# Shaping a minibinder against peptidyl-prolyl cis-trans isomerase C

A phenylalanine in a surface loop marks the binding site on peptidyl-prolyl cis-trans isomerase C from *Pseudomonas alcaligenes*. With methionine, valine, cysteine and proline, it forms a nonpolar patch bordered by polar and charged groups.

Target sequence: MPKAMARHILVKTEAEAAALKKRIAAGEAFDVLAKKYSTCPSGKKGGDLGEVRPGQMVRAVDQVIFKKPLREVHGPVKTQFGYHLIQVFYRE

Starting 92-residue minibinder: NKLEEFIEIFFKILKENPKLSSLLKEMEKFYKENPDEFKEIIEALLKDAKESPEDFVENLSFFMFLYAKKEERKFLKEVAKEILEEVLKVLN

In silico complex, binder last:
């Protein structure tokens, strides 16, 4: 059964997500920015989603988690809930 | 009012499922602290109930996933389907 280990930051606007992505690319810690800016409860844990399986996410997020290159920060990904930055550490 | 009926159904079904007690607390907190944002999410879900029940289940289960603890995640798709069934009764 496929599974992945991922983290994310959820913010309200595309501009916020894009700015955070640039800050991460410049060397700021993803987990610190998640704790400070993410609107999702996982932000308190540095954005950690833990173990995720196909079908637990909406299609846009699921495709990133299970199809996109590991370690890179992906996004902004739009969902009904805002804009996500997503990073995948492990995938079976 | 269909929005209010959906919200009542949502919380009723969560309350009837003691396995989801942590999720219930997080959702009650969200609604209390950010009622307009919560209502916007519920309205968007309600639009899908009749015309796209698969999207309703996907989006609702993902909404709950963002707030659920790990042990609750396996029940969310089934609970979302139960909520859909009840919502469809009041939309007819």
């Amino acid at each position: 059964m496929p599974k992945a280990m991922a983290r994310h930051i959820l913010v309200k606007t595309e501009a916020e997500a894009a700015a955070l992505k640039k800050r991460i690319a410049a060397g700021e810690a993803f987990d610190v920015l998640a704790k400070k800016y993410s609107t999702c409860p996982s932000g308190k844990k540095g954005g950690d989603l833990g173990e995720v399986r196909p079908g637990q996410m909406v299609r846009a997020v699921d495709q990133v988690i299970f199809k996109k290159p590991l370690r890179e920060v992906h996004g902004p990904v739009k969902t009904q809930f805002g804009y996500h930055l997503i990073q995948v550490f492990y995938r079976e | 009012n269909k929005l209010e009926e959906f919200i009542e159904i949502f919380f009723k079904i969560l309350k009837e499922n003691p396995k989801l007690s942590s999720l219930l607390k997080e959702m009650e907190k969200f609604y209390k602290e950010n009622p307009d944002e919560f209502k916007e999410i519920i309205e968007a879900l309600l639009k899908d109930a009749k015309e796209s029940p698969e999207d309703f289940v996907e989006n609702l289960s993902f909404f709950m996933f963002l707030y659920a603890k790990k042990e609750e995640r396996k029940f969310l798709k089934e609970v979302a389907k139960e909520i859909l069934e009840e919502v469809l009764k009041v939309l007819n």

All structures and binding outcomes here are computed predictions, and none has been measured.

Initially, binder helix 4 lays F62, F63, F65, L66 and Y67 across the patch, with further contacts from helices 3 and 5. Each variant is built from and compared with the working design, the best so far. Residues belong to the binder unless labelled as the target's.

## Variant 1

K29E + E37D + R73K is computed to be unfavorable. On helix 2, E29 removes a positive charge near target K44, and on helix 3, D37 gains a salt bridge to target K12. On helix 5, however, lysine loses the hydrogen bonds that R73 makes to the backbone of target L49 and E51, which may outweigh the improved charge pairing.

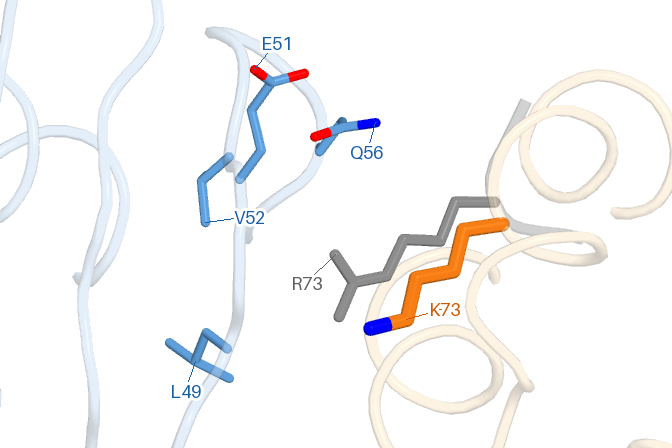
R73K near target L49 and E51, with the old side chain gray, the new one orange and target residues blue. Dashes in these pictures mark polar contacts in a single prediction; the text goes by what most predictions agree on, which may be fewer bonds.

## Variant 2

E58D + F63K, both on helix 4, is computed to be strongly unfavorable. The shorter aspartate gives up a hydrogen bond to the backbone of target R59 and scarcely reaches target V58. K63 still lies against target F81, but a charged chain is probably a poor replacement for an aromatic partner.

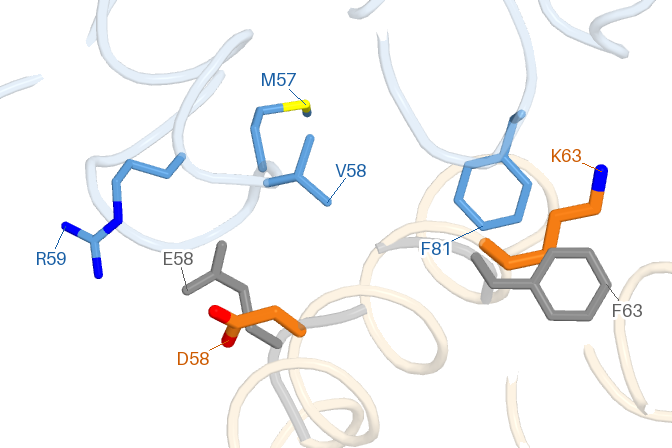
E58D and F63K with target V58, R59 and F81.

## Variant 3

The computed effect of E58R + L66F is unfavorable. R58 rests on target M57 and V58 but brings a like charge near target R59. F66 keeps target C40 while trading target F81 for target H8 and L49, and helix 3 loses contacts with target Q80. Either repulsion or added bulk could be responsible.

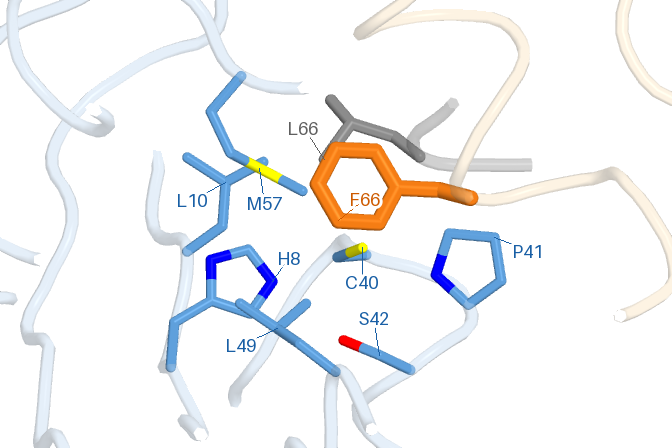
L66F among target H8, C40 and L49.

## Variant 4

D55W + F62H + F63Y is computed to be highly unfavorable, and the binder cannot be placed reliably. In the working design, D55 only grazes target R59, whereas F62 nestles among target M57, V58, F81 and H84, and F63 meets target F81. More polar rings may suit this patch poorly, although the bulky tryptophan could also interfere.

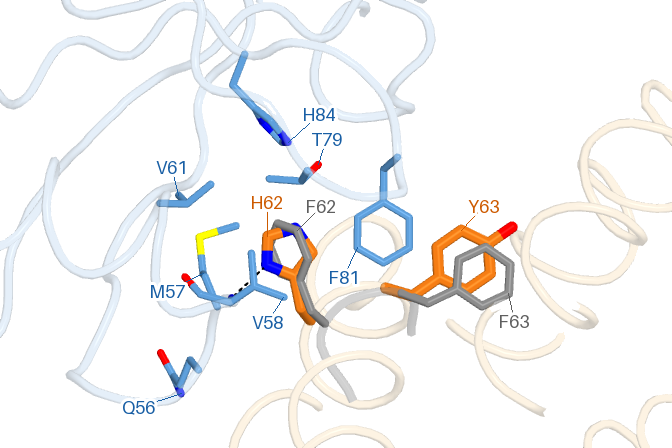
F62H and F63Y with target M57, V58, F81 and H84.

## Variant 5

For L45A + F62Q + Y67V, the computed result is strongly unfavorable. Q62 hydrogen-bonds to the backbone of target G55, M57 and V58, but the ring's packing against target F81 and H84 is gone. The binder shifts and helix 3 loses its hold on target Q80, while V67 still meets target P41. The new polar bonds apparently cannot replace the lost packing.

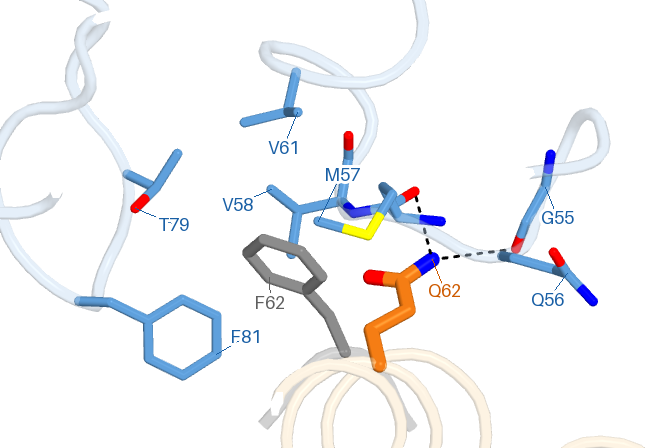
F62Q beside target G55, M57 and V58.

## Variant 6

L45F + Y67M + R73V is computed to be very unfavorable, with no dependable binding geometry. Previously, L45 brushed target Q80 and Y67 covered target P41. Valine cannot donate arginine's side-chain hydrogen bonds to target L49 and E51, but the three effects cannot be separated.

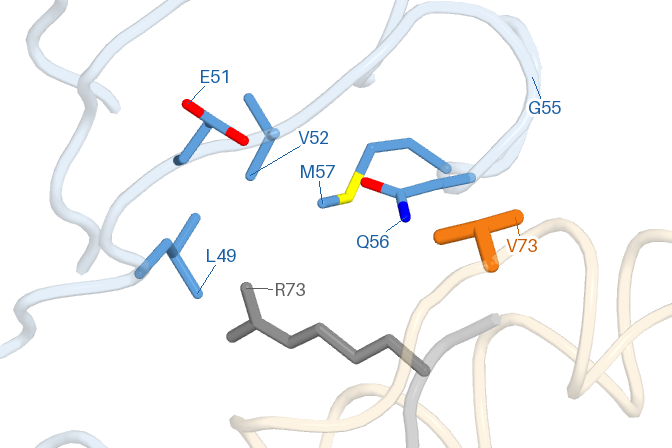
R73V near target L49 and E51, with the variant overlaid on the earlier design's pose.

## Variant 7

P53K + L76V is computed to be roughly neutral. These positions, on helices 4 and 5, make no lasting target contact before or after. Elsewhere, N59 engages target Q80, while L66 leaves target F81 and R73 loses its bond to target E51, changes that may cancel. The starting sequence remains the working design.

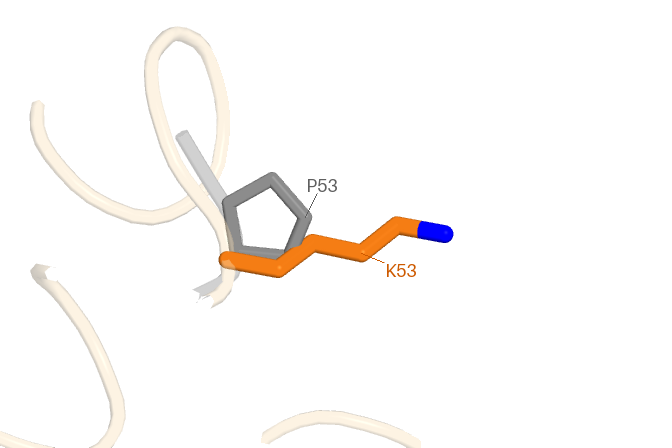
P53K, with no target residue close enough to draw.

## Variant 8

E8K + I41M + Y67I is computed to be favorable and becomes the working design. On helix 3, M41 retains packing against target F81 but drops a backbone hydrogen bond to target Q80. I67 stays on target P41, now joined by F30, while E33 pairs with target K44 and E37 meets target T39. Flexible methionine and the smaller residue at 67 may let helices 2 and 3 settle closer. K8, on helix 1, makes no persistent contact.

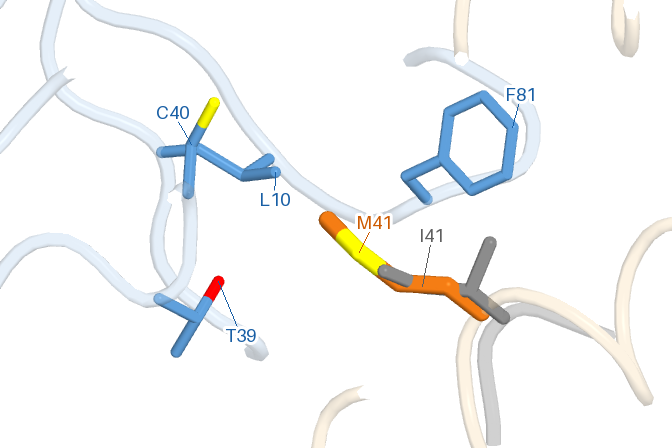
I41M near target T39 and F81, with the earlier binder overlaid on the variant's pose.

## Variant 9

The computed effect of E58K + F62A + F63R is severely unfavorable, and no reliable placement emerges. E58 had little contact to lose, but alanine deletes the ring seated among target M57, V58, V61, T79, F81 and H84. Arginine also puts charge where F63 met target F81. Together these probably dismantle the nonpolar core of the interface.

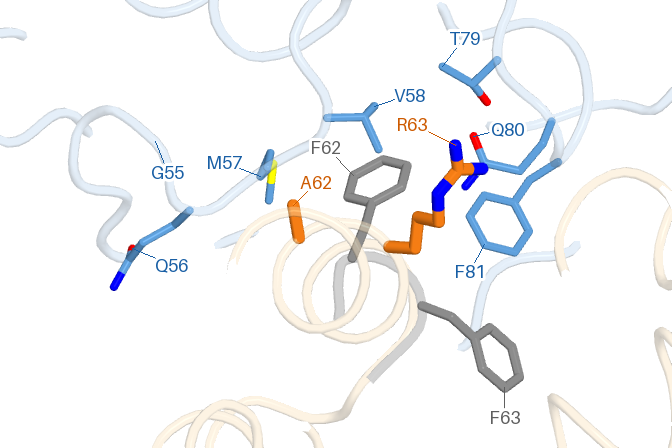
F62A and F63R with target M57, V58 and F81.

## Variant 10

K8E + I67R + K70E is computed to be unfavorable. Reversing the charge at 70, on helix 5, removes a salt bridge to target E51, a plausible cost. R67 still touches target P41, but F30 no longer does, and salt bridges to target K12 and K44 are lost. Position 8 remains outside the interface.

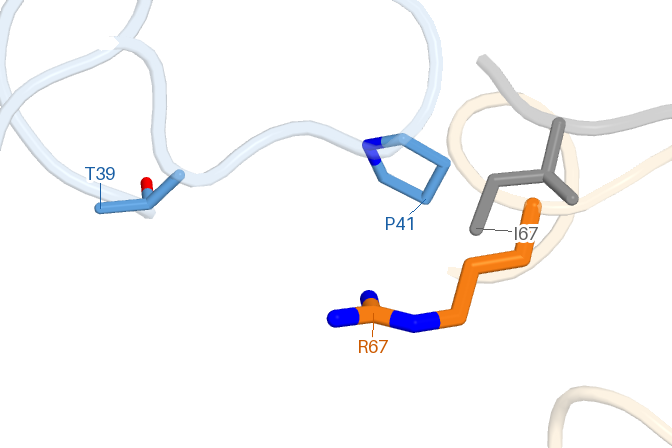
I67R beside target T39 and P41.

## Variant 11

With E40L + L66I, the computed outcome is strongly unfavorable. Leucine on helix 3 cannot maintain the salt bridge from E40 to target K12. I66 keeps target C40 but exchanges target H8 for target L49. Both the lost charge and isoleucine's branching near the helical backbone may contribute.

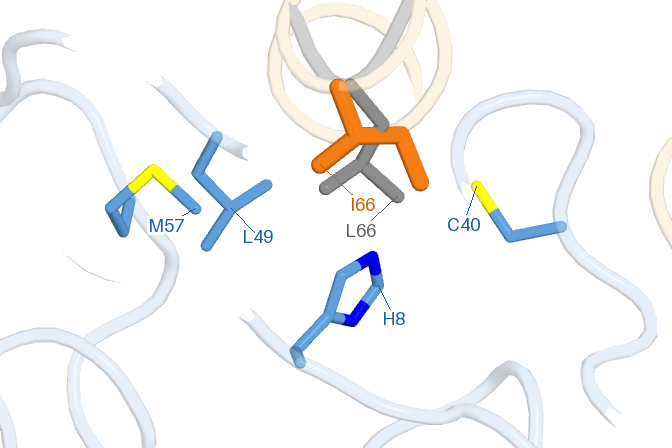
L66I among target H8, C40, L49 and M57.

## Variant 12

F30Q + M41I is computed to be highly unfavorable. On helix 2, glutamine only skims target P41, where phenylalanine had packed. I41 still meets target F81, yet contacts from E33, E37 and E40 to target K44, T39 and K12 disappear. This suggests that F30, M41 or both help position the acidic edge of the interface.

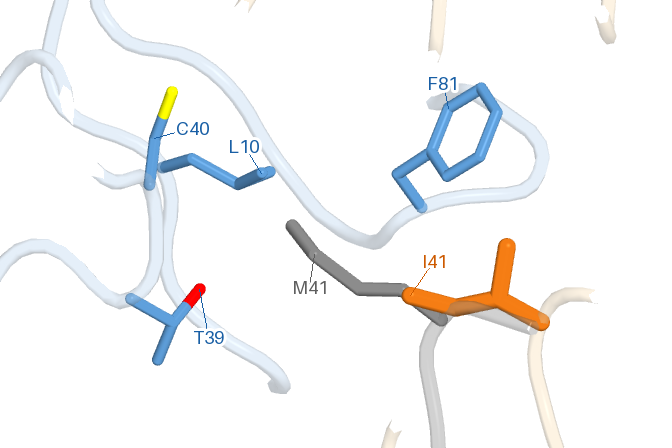
M41I near target T39, C40 and F81.

## Variant 13

K29E + A44G is computed to be favorable, and both substitutions carry forward. E29 has no stable partner in this model, but replacing lysine plausibly relieves repulsion from target K44. On helix 3, hydrogen bonds to target Q80 from D48 and through the backbone at position 44 are lost, so the contacts show no clear benefit from glycine.

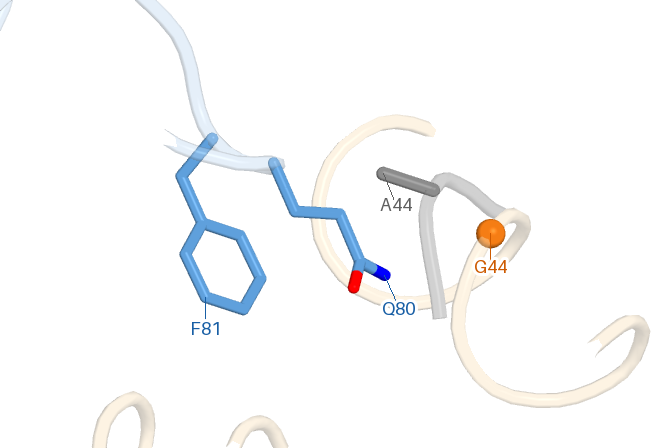
A44G beside target Q80 and F81.

## Variant 14

The computed result for K70Y + R73K is very unfavorable. Y70 packs against and hydrogen-bonds to target E51, but forfeits the salt bridge. K73 preserves the bonds to the backbone of target L49 and E51. The lost charge pair is the most visible cost, though lysine may also imitate arginine imperfectly.

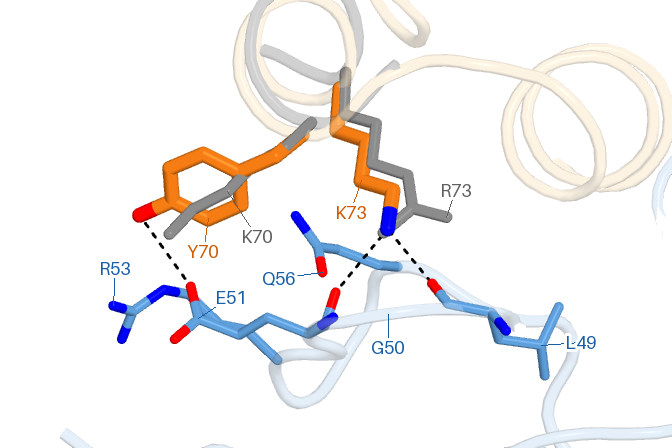
K70Y and R73K with target L49 and E51.

## Variant 15

N34K + P53K is computed to be favorable and joins the working design. In the loop before helix 3, K34 lightly reaches target S38 and T39, where asparagine had no regular contact. K53 stays off the interface. Any benefit may be indirect, since D48 regains target Q80, N59 meets target F81 and L66 meets target L49, although M41 leaves target T39.

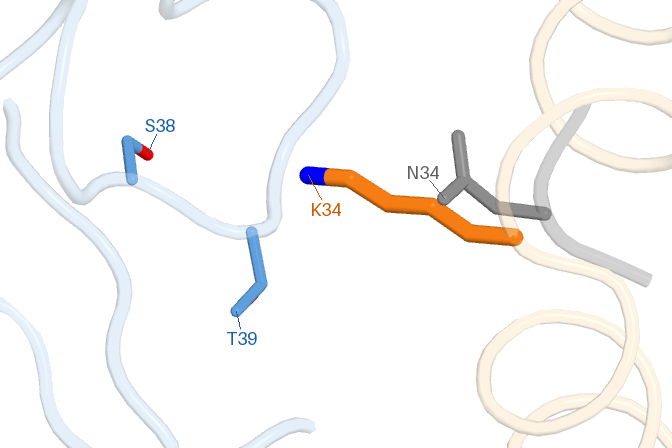
N34K beside target S38 and T39.

## Variant 16

Y31I + R73K is computed to be strongly unfavorable. K73 bonds to the backbone of target L49 but misses target E51, and L66 loses target M57. Arginine's broad guanidinium group may span this backbone better. Position 31 lacks a consistent target contact, but could matter for the packing of helix 2 within the binder.

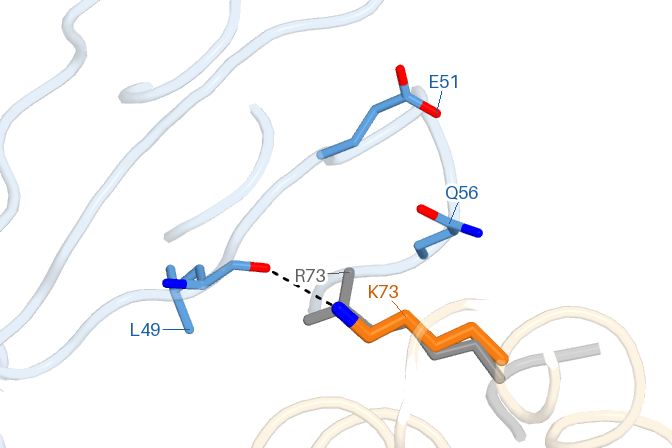
R73K near target L49, E51 and Q56.

## Variant 17

For I67F + K70Q + V90I, the computed effect is highly unfavorable. Neutral Q70 replaces the salt bridge to target E51 with a hydrogen bond to its backbone. F67 holds target P41 while F30 loses it, perhaps through crowding, and the salt bridge that E29 now makes to target K44 breaks. Position 90, on helix 5, remains uninvolved at the interface.

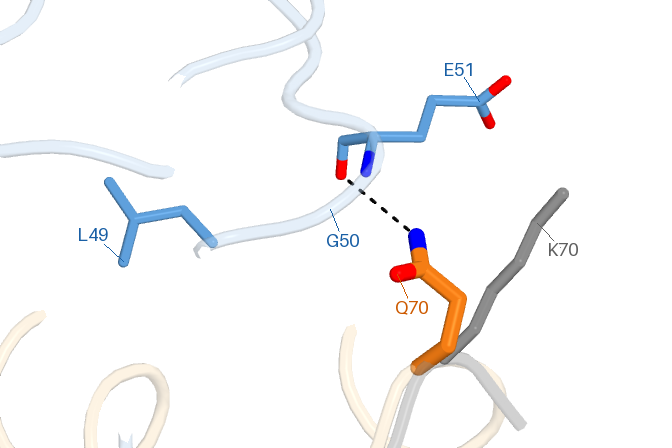
K70Q with target L49, G50 and E51.

## Variant 18

D36K + R73K is computed to be strongly unfavorable. K73 abandons target L49 and E51 for target G55 and Q56. Position 36, on helix 3, has no lasting partner either way. G44 and L45 gain contacts while E58 and N59 lose theirs, suggesting that helix 4 sits less well.

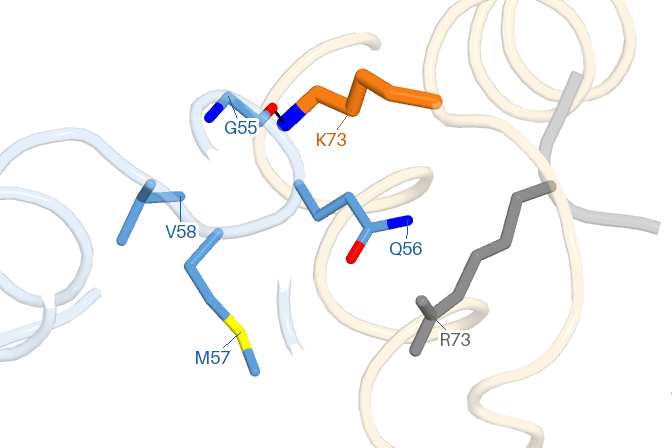
R73K near target G55 and Q56, with the earlier binder overlaid on the variant's pose.

## What the target wants

The best design is variant 15, which carries E8K + K29E + N34K + I41M + A44G + P53K + Y67I. It is computed to be far more favorable than the start, with a confidently modelled interface.

Final sequence: NKLEEFIKIFFKILKENPKLSSLLKEMEEFYKEKPDEFKEMIEGLLKDAKESKEDFVENLSFFMFLIAKKEERKFLKEVAKEILEEVLKVLN

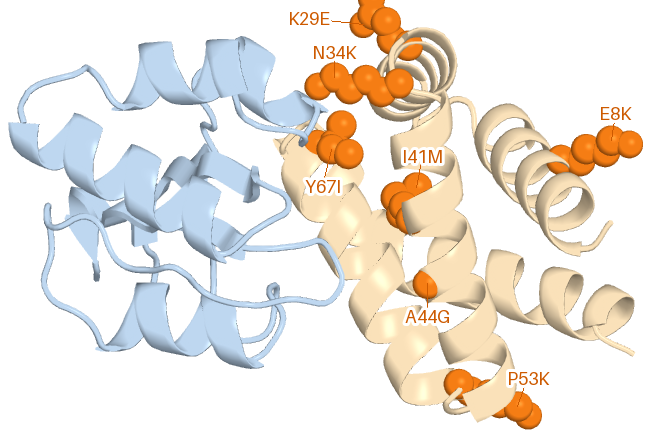
The final complex, with the target pale blue, the binder pale orange and side chains that differ from the start as orange spheres.

Because substitutions always came in groups, individual preferences are inferences. The predictions favor a nonpolar helix 4: F62 in the pocket around target M57, V58 and F81, F63 against target F81, and leucine at 66 near target C40. F65, never varied, covers target Q56 and M57. Alongside, I67 and F30 share target P41, and M41 meets target F81.

Around this core, they favor complementary charges: glutamates at 26 and 29 facing target K44, E40 facing target K12, and K70 facing target E51, with arginine at 73 bonding to the backbone of target L49 and E51. They disfavor combinations that put small or polar residues at 62, polar ones at 30 or 63, remove the charge at 40 or 70, or replace R73, even with lysine.